Q: My starting design is a 66-residue minibinder against a zinc-binding protein from Pseudomonadota, possibly one domain of it. How does it sit?

Target: MLRVSHPERPLVYACSGCSNAAQITNYLAVKLDRMGLAEMACVTGIAAGISHVLRIARSGRPIMVLDGCHLACARQCLENQGITPDRHMVMTRLSTQMRYHKDYDPLEAERLAEQVVFAITEMRSETAGQHA

Starting design: GRESEAERRARRYFKAARKLEGEQRERLLDFFLTLMELALKSGEISERELESVREMVRRFLAAANQ

Here is the predicted structure of the unmutated complex.
């Protein structure tokens, strides 16, 4: 058995940037994936235009994008490929201050995780079609 | 008030957890308890508050898994 795909879950893309805030986005995407709340997908594959990666992104699954700062590089990668995310969250708008060449504060990352976790659960609820 | 902030946060997590099932529900509540343990270390909550929310989580999971 190779890679297990979870098509019932939203996709999450994280910023690959160098700042502390960008590194928090990667941590959060991994956390959502490990909690089973989302499937982390490859933002670099989006940027490179890799056909398999784009097919997944265009599959109709809800998409969450996590960016570190206002430059919104991860969102821009998707939009360059004609893909509009369903939810976009920016760490510096939520609470953290962008710093270069510094590690993020683990406590701050967990507080941001709480906000992202609530957002993804809301997103899953909306797409589950609460209609009986 | 009569209900602590930690207990109010627990109820937010229970609302989200009811929309999940099985392993995902448990992982969400384990995450919440991890946050509460960090809050104890930082002095944001007391040991009494932590024990209260741990018991609330145990009860929630016991009821949901039946």
């Amino acid at each position: 058995m190779l890679r297990v795909s979870h098509p019932e879950r939203p996709l999450v893309y994280a910023c690959s940037g160098c700042s502390n805030a960008a590194q928090i986005t990667n941590y959060l995407a991994v956390k959502l994936d490990r909690m089973g709340l989302a499937e982390m997908a490859c933002v670099t594959g989006i940027a490179a235009g890799i056909s398999h990666v784009l097919r997944i992104a265009r599959s109709g699954r809800p998409i969450m994008v996590l960016d570190g700062c206002h430059l919104a590089c991860a969102r821009q990668c998707l939009e360059n490929q004609g893909i509009t995310p369903d939810r976009h969250m920016v760490m510096t708008r939520l609470s953290t201050q962008m710093r270069y060449h510094k590690d993020y504060d683990p406590l701050e990352a967990e507080r941001l995780a709480e906000q992202v976790v609530f957002a993804i659960t809301e997103m899953r609820s909306e797409t589950a079609g609460q209609h009986a | 008030g009569r209900e602590s902030e930690a207990e109010r946060r627990a109820r937010r997590y229970f609302k989200a957890a009811r929309k999940l099932e099985g392993e995902q529900r448990e992982r969400l509540l384990d995450f919440f308890l991890t946050l509460m343990e960090l809050a104890l270390k930082s002095g944001e909550i007391s040991e009494r508050e932590l024990e209260s929310v741990r018991e609330m989580v145990r009860r929630f999971l016991a009821a949901a898994n039946q």

A: Two binder helices lie against a mostly helical surface. On the first, R9, R12, Y13 and A16 gather around target E114 and F118. On the second, F31, L35 and L38 cover a patch running from target M35 to L107. All structures and binding changes here come from computation, and none has been observed experimentally.

Q: Each variant makes swaps in the best binder so far, the parent. Binder Y13 hydrogen-bonds to target E114 and touches F118, while binder R27 bonds to the backbone of target R34 and touches M35. Is Y13->V/R27->F an upgrade?

A: No, it's a large predicted downgrade. No reliable pose emerges. Losing an aromatic ring and both hydrogen bonds may be responsible, but the swaps can't be judged separately.

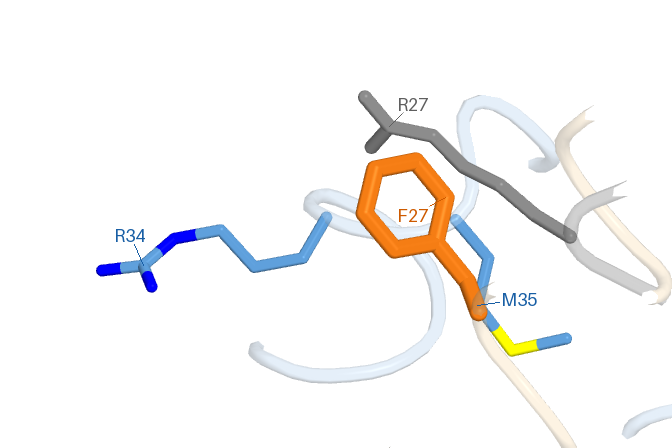
R27->F near target R34 and M35, with the old side chain gray, the new one orange and target residues blue. Each close-up shows one of several predicted models, with close polar atoms joined by dashes; the text goes by what most predictions agree on, which may be fewer bonds.

Q: I only have budget for improvements. Binder R9 forms a salt bridge with target E114. Does R9->V qualify?

A: It doesn't; predicted binding goes down. The binder's placement becomes uncertain, plausibly because a short, uncharged valine cannot pair with the glutamate.

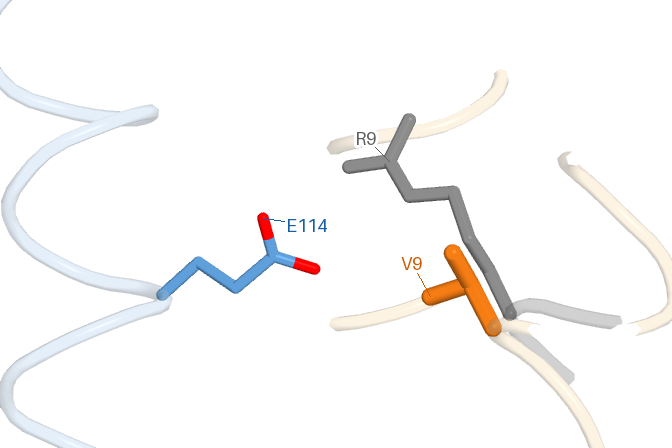
R9->V beside target E114.

Q: What is the expected effect of R9->Y, at that same salt bridge?

A: It's expected to diminish binding. Tyrosine only grazes target E114, and binder K19 loses contact with target S125. Bulk seems a poor substitute for positive charge here.

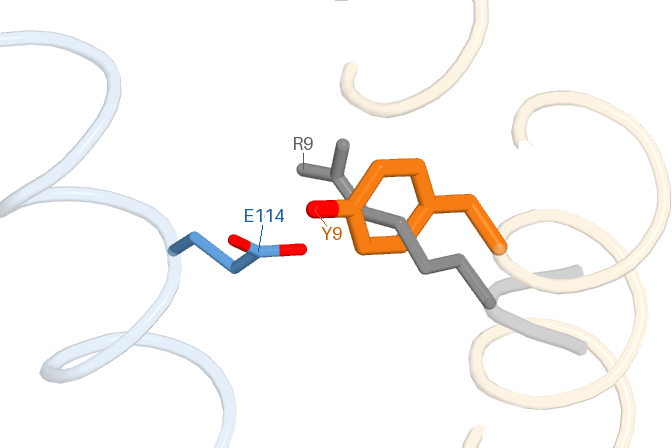
R9->Y beside target E114.

Q: Binder K19 rests on target S125, and binder L35 on target E110 and E114. Does K19->I/L35->Y strengthen the hold?

A: Yes, modelled binding strengthens, and this becomes the parent. I19 adds target T121, Y35 adds target L107 and R111, and binder R9 now lies against its salt-bridge partner. Broader coverage of the target helix probably helps, though either swap could be responsible.

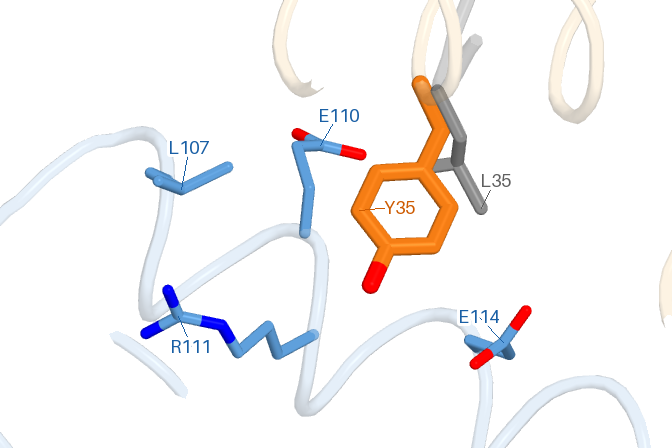
L35->Y among target L107, E110, R111 and E114.

Q: Binder I19 touches target T121 and S125, binder L20 touches target L37, and binder E44 pairs with target R111 beside L107. Is I19->A/L20->F/E44->R an upgrade?

A: No, it's a predicted downgrade. F20 adds target T121 and R124, but A19 and R44 make only glancing contact. The salt bridge disappears, as does binder Q24's hydrogen bond to target R124. Placing arginine near target R111 may also bring repulsion.

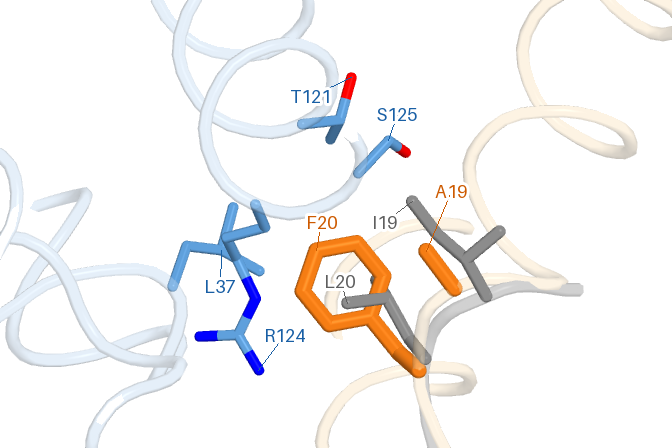
L20->F and I19->A with target L37, T121, R124 and S125.

Q: Binder R12 lies against target F118, binder Y13 bonds to target E114, and binder I19 spans target T121 and S125. Does R12->Q/Y13->F/I19->V earn a place in my budget?

A: It doesn't; computed binding drops. Q12 and F13 still meet target F118, but the hydrogen bond goes and V19 keeps only target S125. New contacts elsewhere apparently don't compensate, and no single swap can be blamed from this variant.

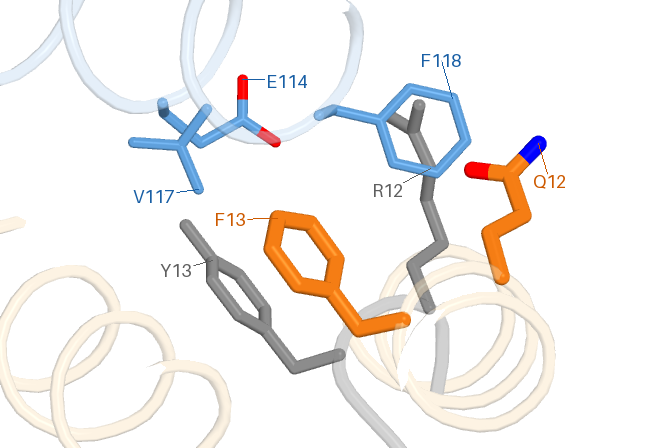
Y13->F and R12->Q with target E114, V117 and F118.

Q: Binder R9 and E44 form salt bridges with target E114 and R111, and binder R12 touches target F118. What should I expect from R9->K/R12->K/E44->L?

A: Essentially no predicted effect, so the parent stays. The lysines preserve the arginines' contacts, while L44 touches target L107 without a salt bridge. That suggests the bridge to target R111 is dispensable.

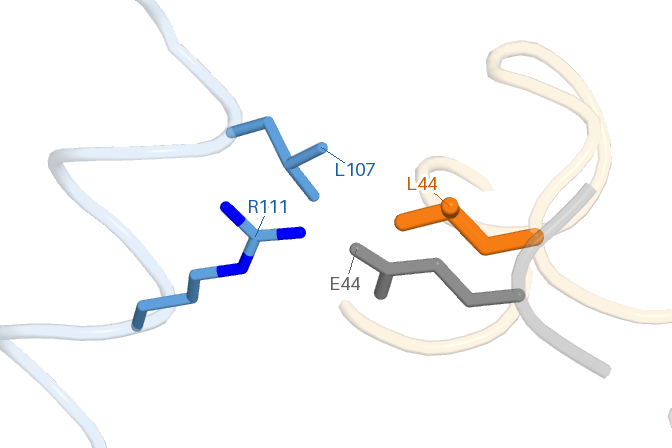
E44->L near target L107 and R111.

Q: Binder A16 and L28 touch target T121 and M35 respectively, and binder S42 brushes target L107. Does A16->K/L28->P/S42->G strengthen binding?

A: No, predicted binding gets far weaker, with no dependable pose. Proline and glycine could both destabilize the second helix, and lysine may crowd a space that suits alanine.

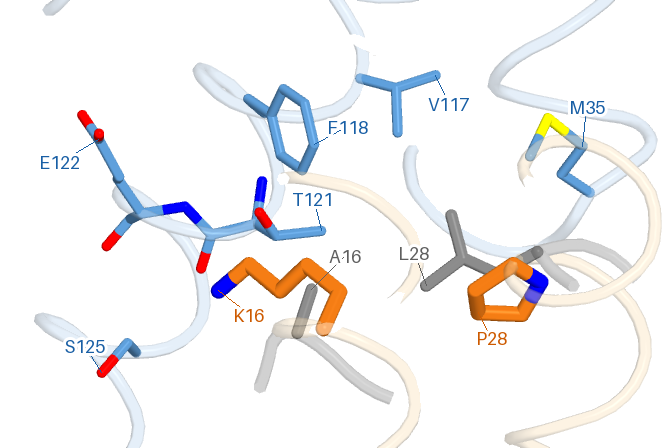
A16->K and L28->P, laid onto the parent's pose, with target M35, V117, F118, T121, E122 and S125.

Q: Is S42->R alone an upgrade, given how little that serine touches target L107?

A: Yes, it's a predicted upgrade and the new parent. R42 lies against target L107 and forms a salt bridge with D105. Its length probably lets it cover the leucine while delivering a charge to the aspartate.

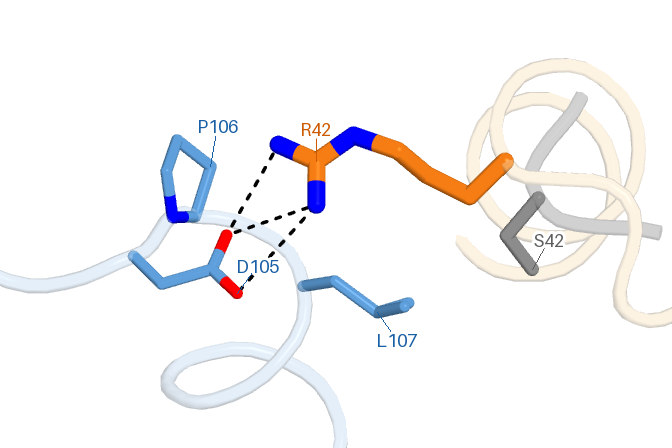
S42->R with target D105, P106 and L107.

Q: Binder I19 still contacts target T121 and S125. Does I19->V qualify as an improvement?

A: It doesn't; modelled binding is flat. Valine only skims target S125, so isoleucine's extra contact seems to count for little.

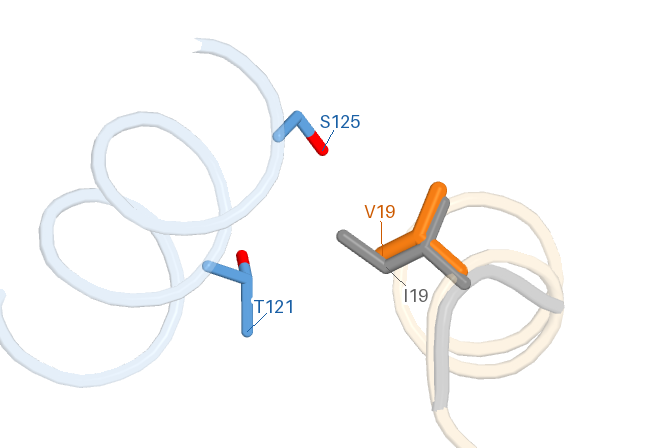
I19->V near target T121 and S125.

Q: Binder Y13 bonds to target E114 and touches F118, while binder A17 has no consistent contact. What is the expected effect of Y13->F/A17->G?

A: Binding is expected to stay about level, and neither swap is kept. F13 retains the ring contacts, and binder Y35 picks up a hydrogen bond to target E114, perhaps offsetting the one lost.

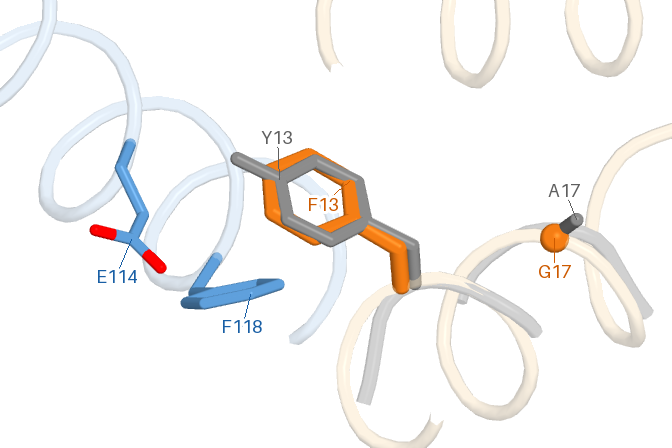
Y13->F and A17->G with target E114 and F118.

Q: Binder R12 leans on target F118. Does R12->H tighten the hold?

A: No, computed binding gets much weaker. Histidine still meets target F118, but contacts shift around it. Despite some gains, binder Y13, I19 and Q24 lose interactions with target E114, T121 and G36 respectively. The short, mostly neutral ring may seat the binder differently.

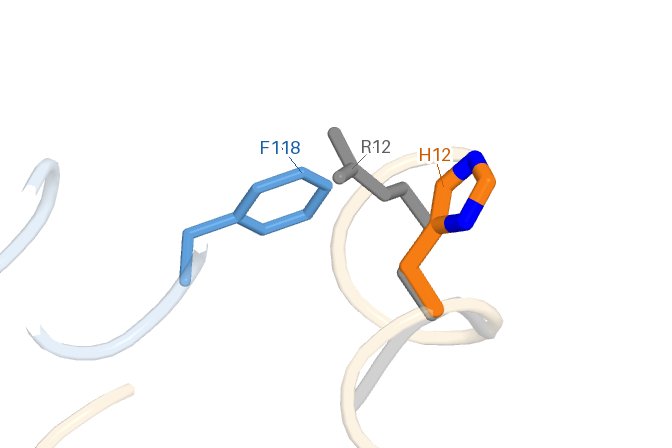
R12->H beside target F118, with the parent laid onto the new pose.

Q: Is R12->W, putting a larger ring at that contact, an upgrade?

A: No, it's a large predicted downgrade. Tryptophan also touches target F118, so the contacts don't explain the loss. Since lysine is tolerated, a flexible, positive side chain may be what matters.

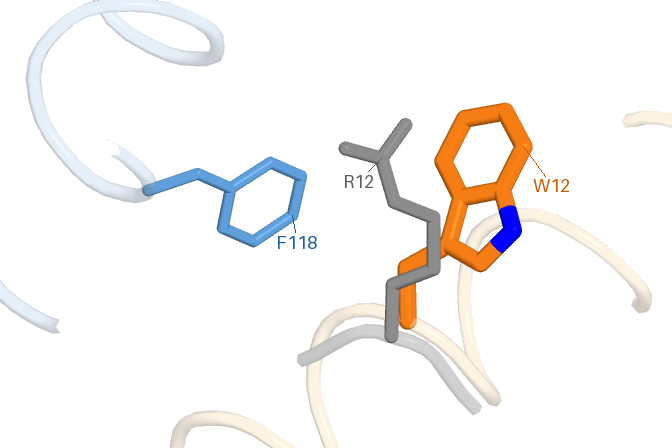
R12->W beside target F118.

Q: Binder Y13 bonds to target E114, binder R27 to target R34's backbone, and binder A39 grazes target L107. Does Y13->F/R27->N/A39->L make my budget?

A: It does; predicted binding goes up, and all three swaps carry forward. F13 keeps the ring contacts, N27 bonds to target M35's backbone, and L39 remains peripheral. Binder L20, Q24 and F31 gain contacts with target R124, L37 and V117 respectively, although binder Q24 loses its hydrogen bonds and binder Y35 leaves target L107. A better overall fit may explain the gain, but no swap is isolated.

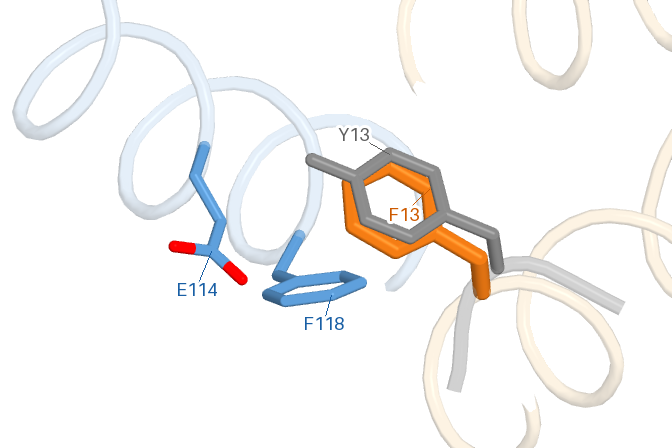
Y13->F with target E114 and F118.

Q: Binder Q24 now rests on target G36 and L37, and binder L28 on target V117. Does Q24->A/L28->V strengthen binding?

A: No, modelled binding stays roughly where it was, and the parent stands. A24 hardly reaches the target, while V28 keeps target V117 and adds L37. The loss and gain may cancel.

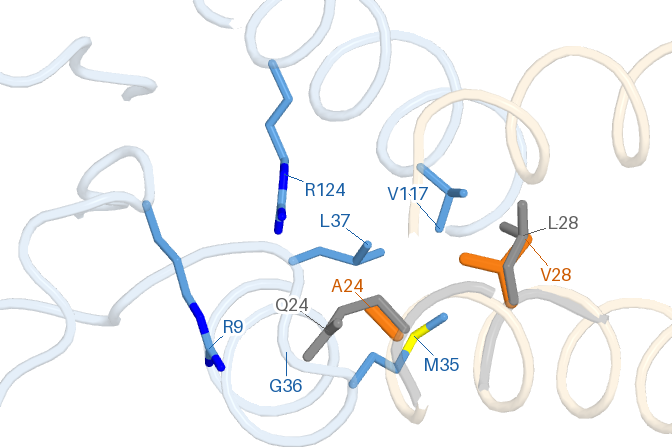
Q24->A and L28->V with the target's R9, M35, G36, L37, V117 and R124.

Q: Binder Q24 touches that target loop, binder Y35 covers target E110 and R111 and bonds to E114, and binder R42 pairs with target D105. Is Q24->D/Y35->R/R42->P an upgrade?

A: No, it's a large predicted downgrade, without a trustworthy pose. Removing the ring and the salt bridge while putting proline into a helix offers several possible causes.

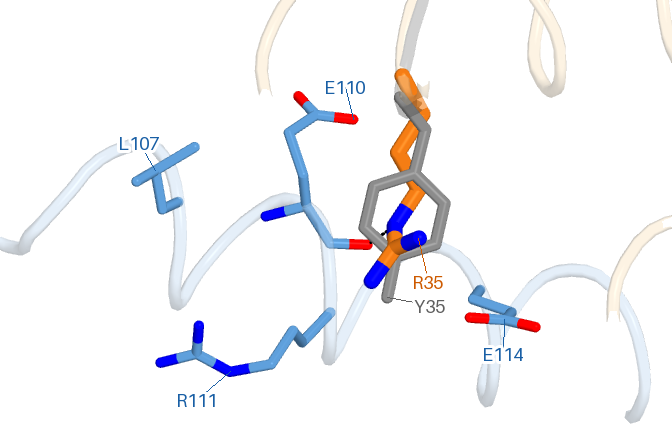
Y35->R with target L107, E110, R111 and E114.

Q: Binder I19 touches target S125, and binder Y35 and R42 hold those same contacts around target E114 and D105. Does I19->T/Y35->W/R42->Y qualify?

A: It doesn't; computed binding is flat. T19 makes little contact, W35 keeps tyrosine's interactions and adds target L107, and Y42 touches that leucine without a salt bridge. The larger ring at 35 may make up for the lost charge pair.

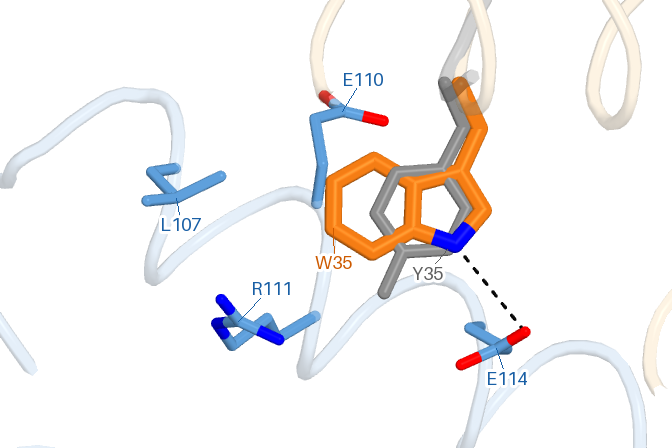
Y35->W with target L107, E110, R111 and E114.

Q: Binder R9 and Y35 both engage target E114, and binder Q24 lies on target G36 and L37. For my report, what is the expected effect of R9->N/Q24->G/Y35->A?

A: It's expected to diminish binding greatly. No pose is convincing, plausibly because target E114 loses both its charged partner and a hydrogen-bonding ring, though glycine may contribute too.

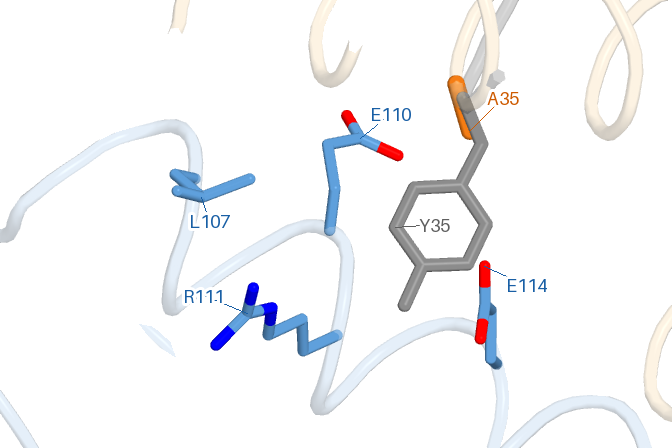
Y35->A with target L107, E110, R111 and E114.

Q: Which design comes out best?

A: The one carrying Y13->F/K19->I/R27->N/L35->Y/A39->L/S42->R. It is predicted to bind far better than the start, with a confidently modelled interface.

Final design: GRESEAERRARRFFKAARILEGEQRENLLDFFLTYMELLLKRGEISERELESVREMVRRFLAAANQ

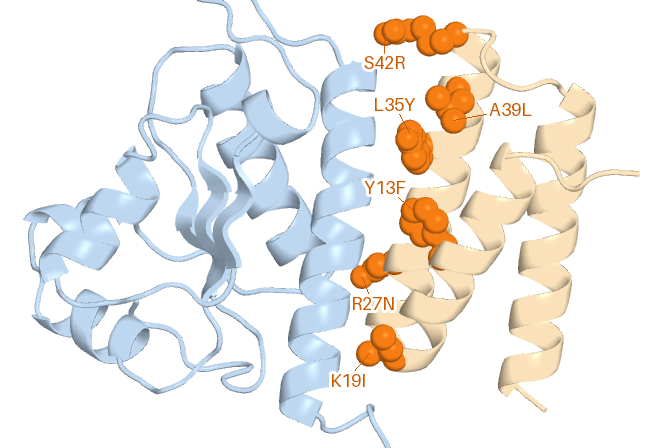
The final complex, with the target pale blue, the binder pale orange and side chains that differ from the start as orange spheres.

Q: What does this target want from a binder?

A: On the binder's first helix, the predictions favor long, positive side chains at 9, facing target E114, and at 12, against target F118. An aromatic ring at 13 meets both target residues and can do without its hydroxyl in the later designs.

On the second helix, they favor a large aromatic that can donate a hydrogen bond at 35, and arginine at 42 to reach target D105 and L107. Binder N27 bonds to the target backbone, while F31 and L38 supply nonpolar contact, though no variant tests those last two. Binder positions 19, 24 and 44 look more forgiving.

The predictions argue against uncharged replacements at 9 and rings at 12. From combined swaps only, they also disfavor removing the ring at 13 or 35, or putting proline in the second helix.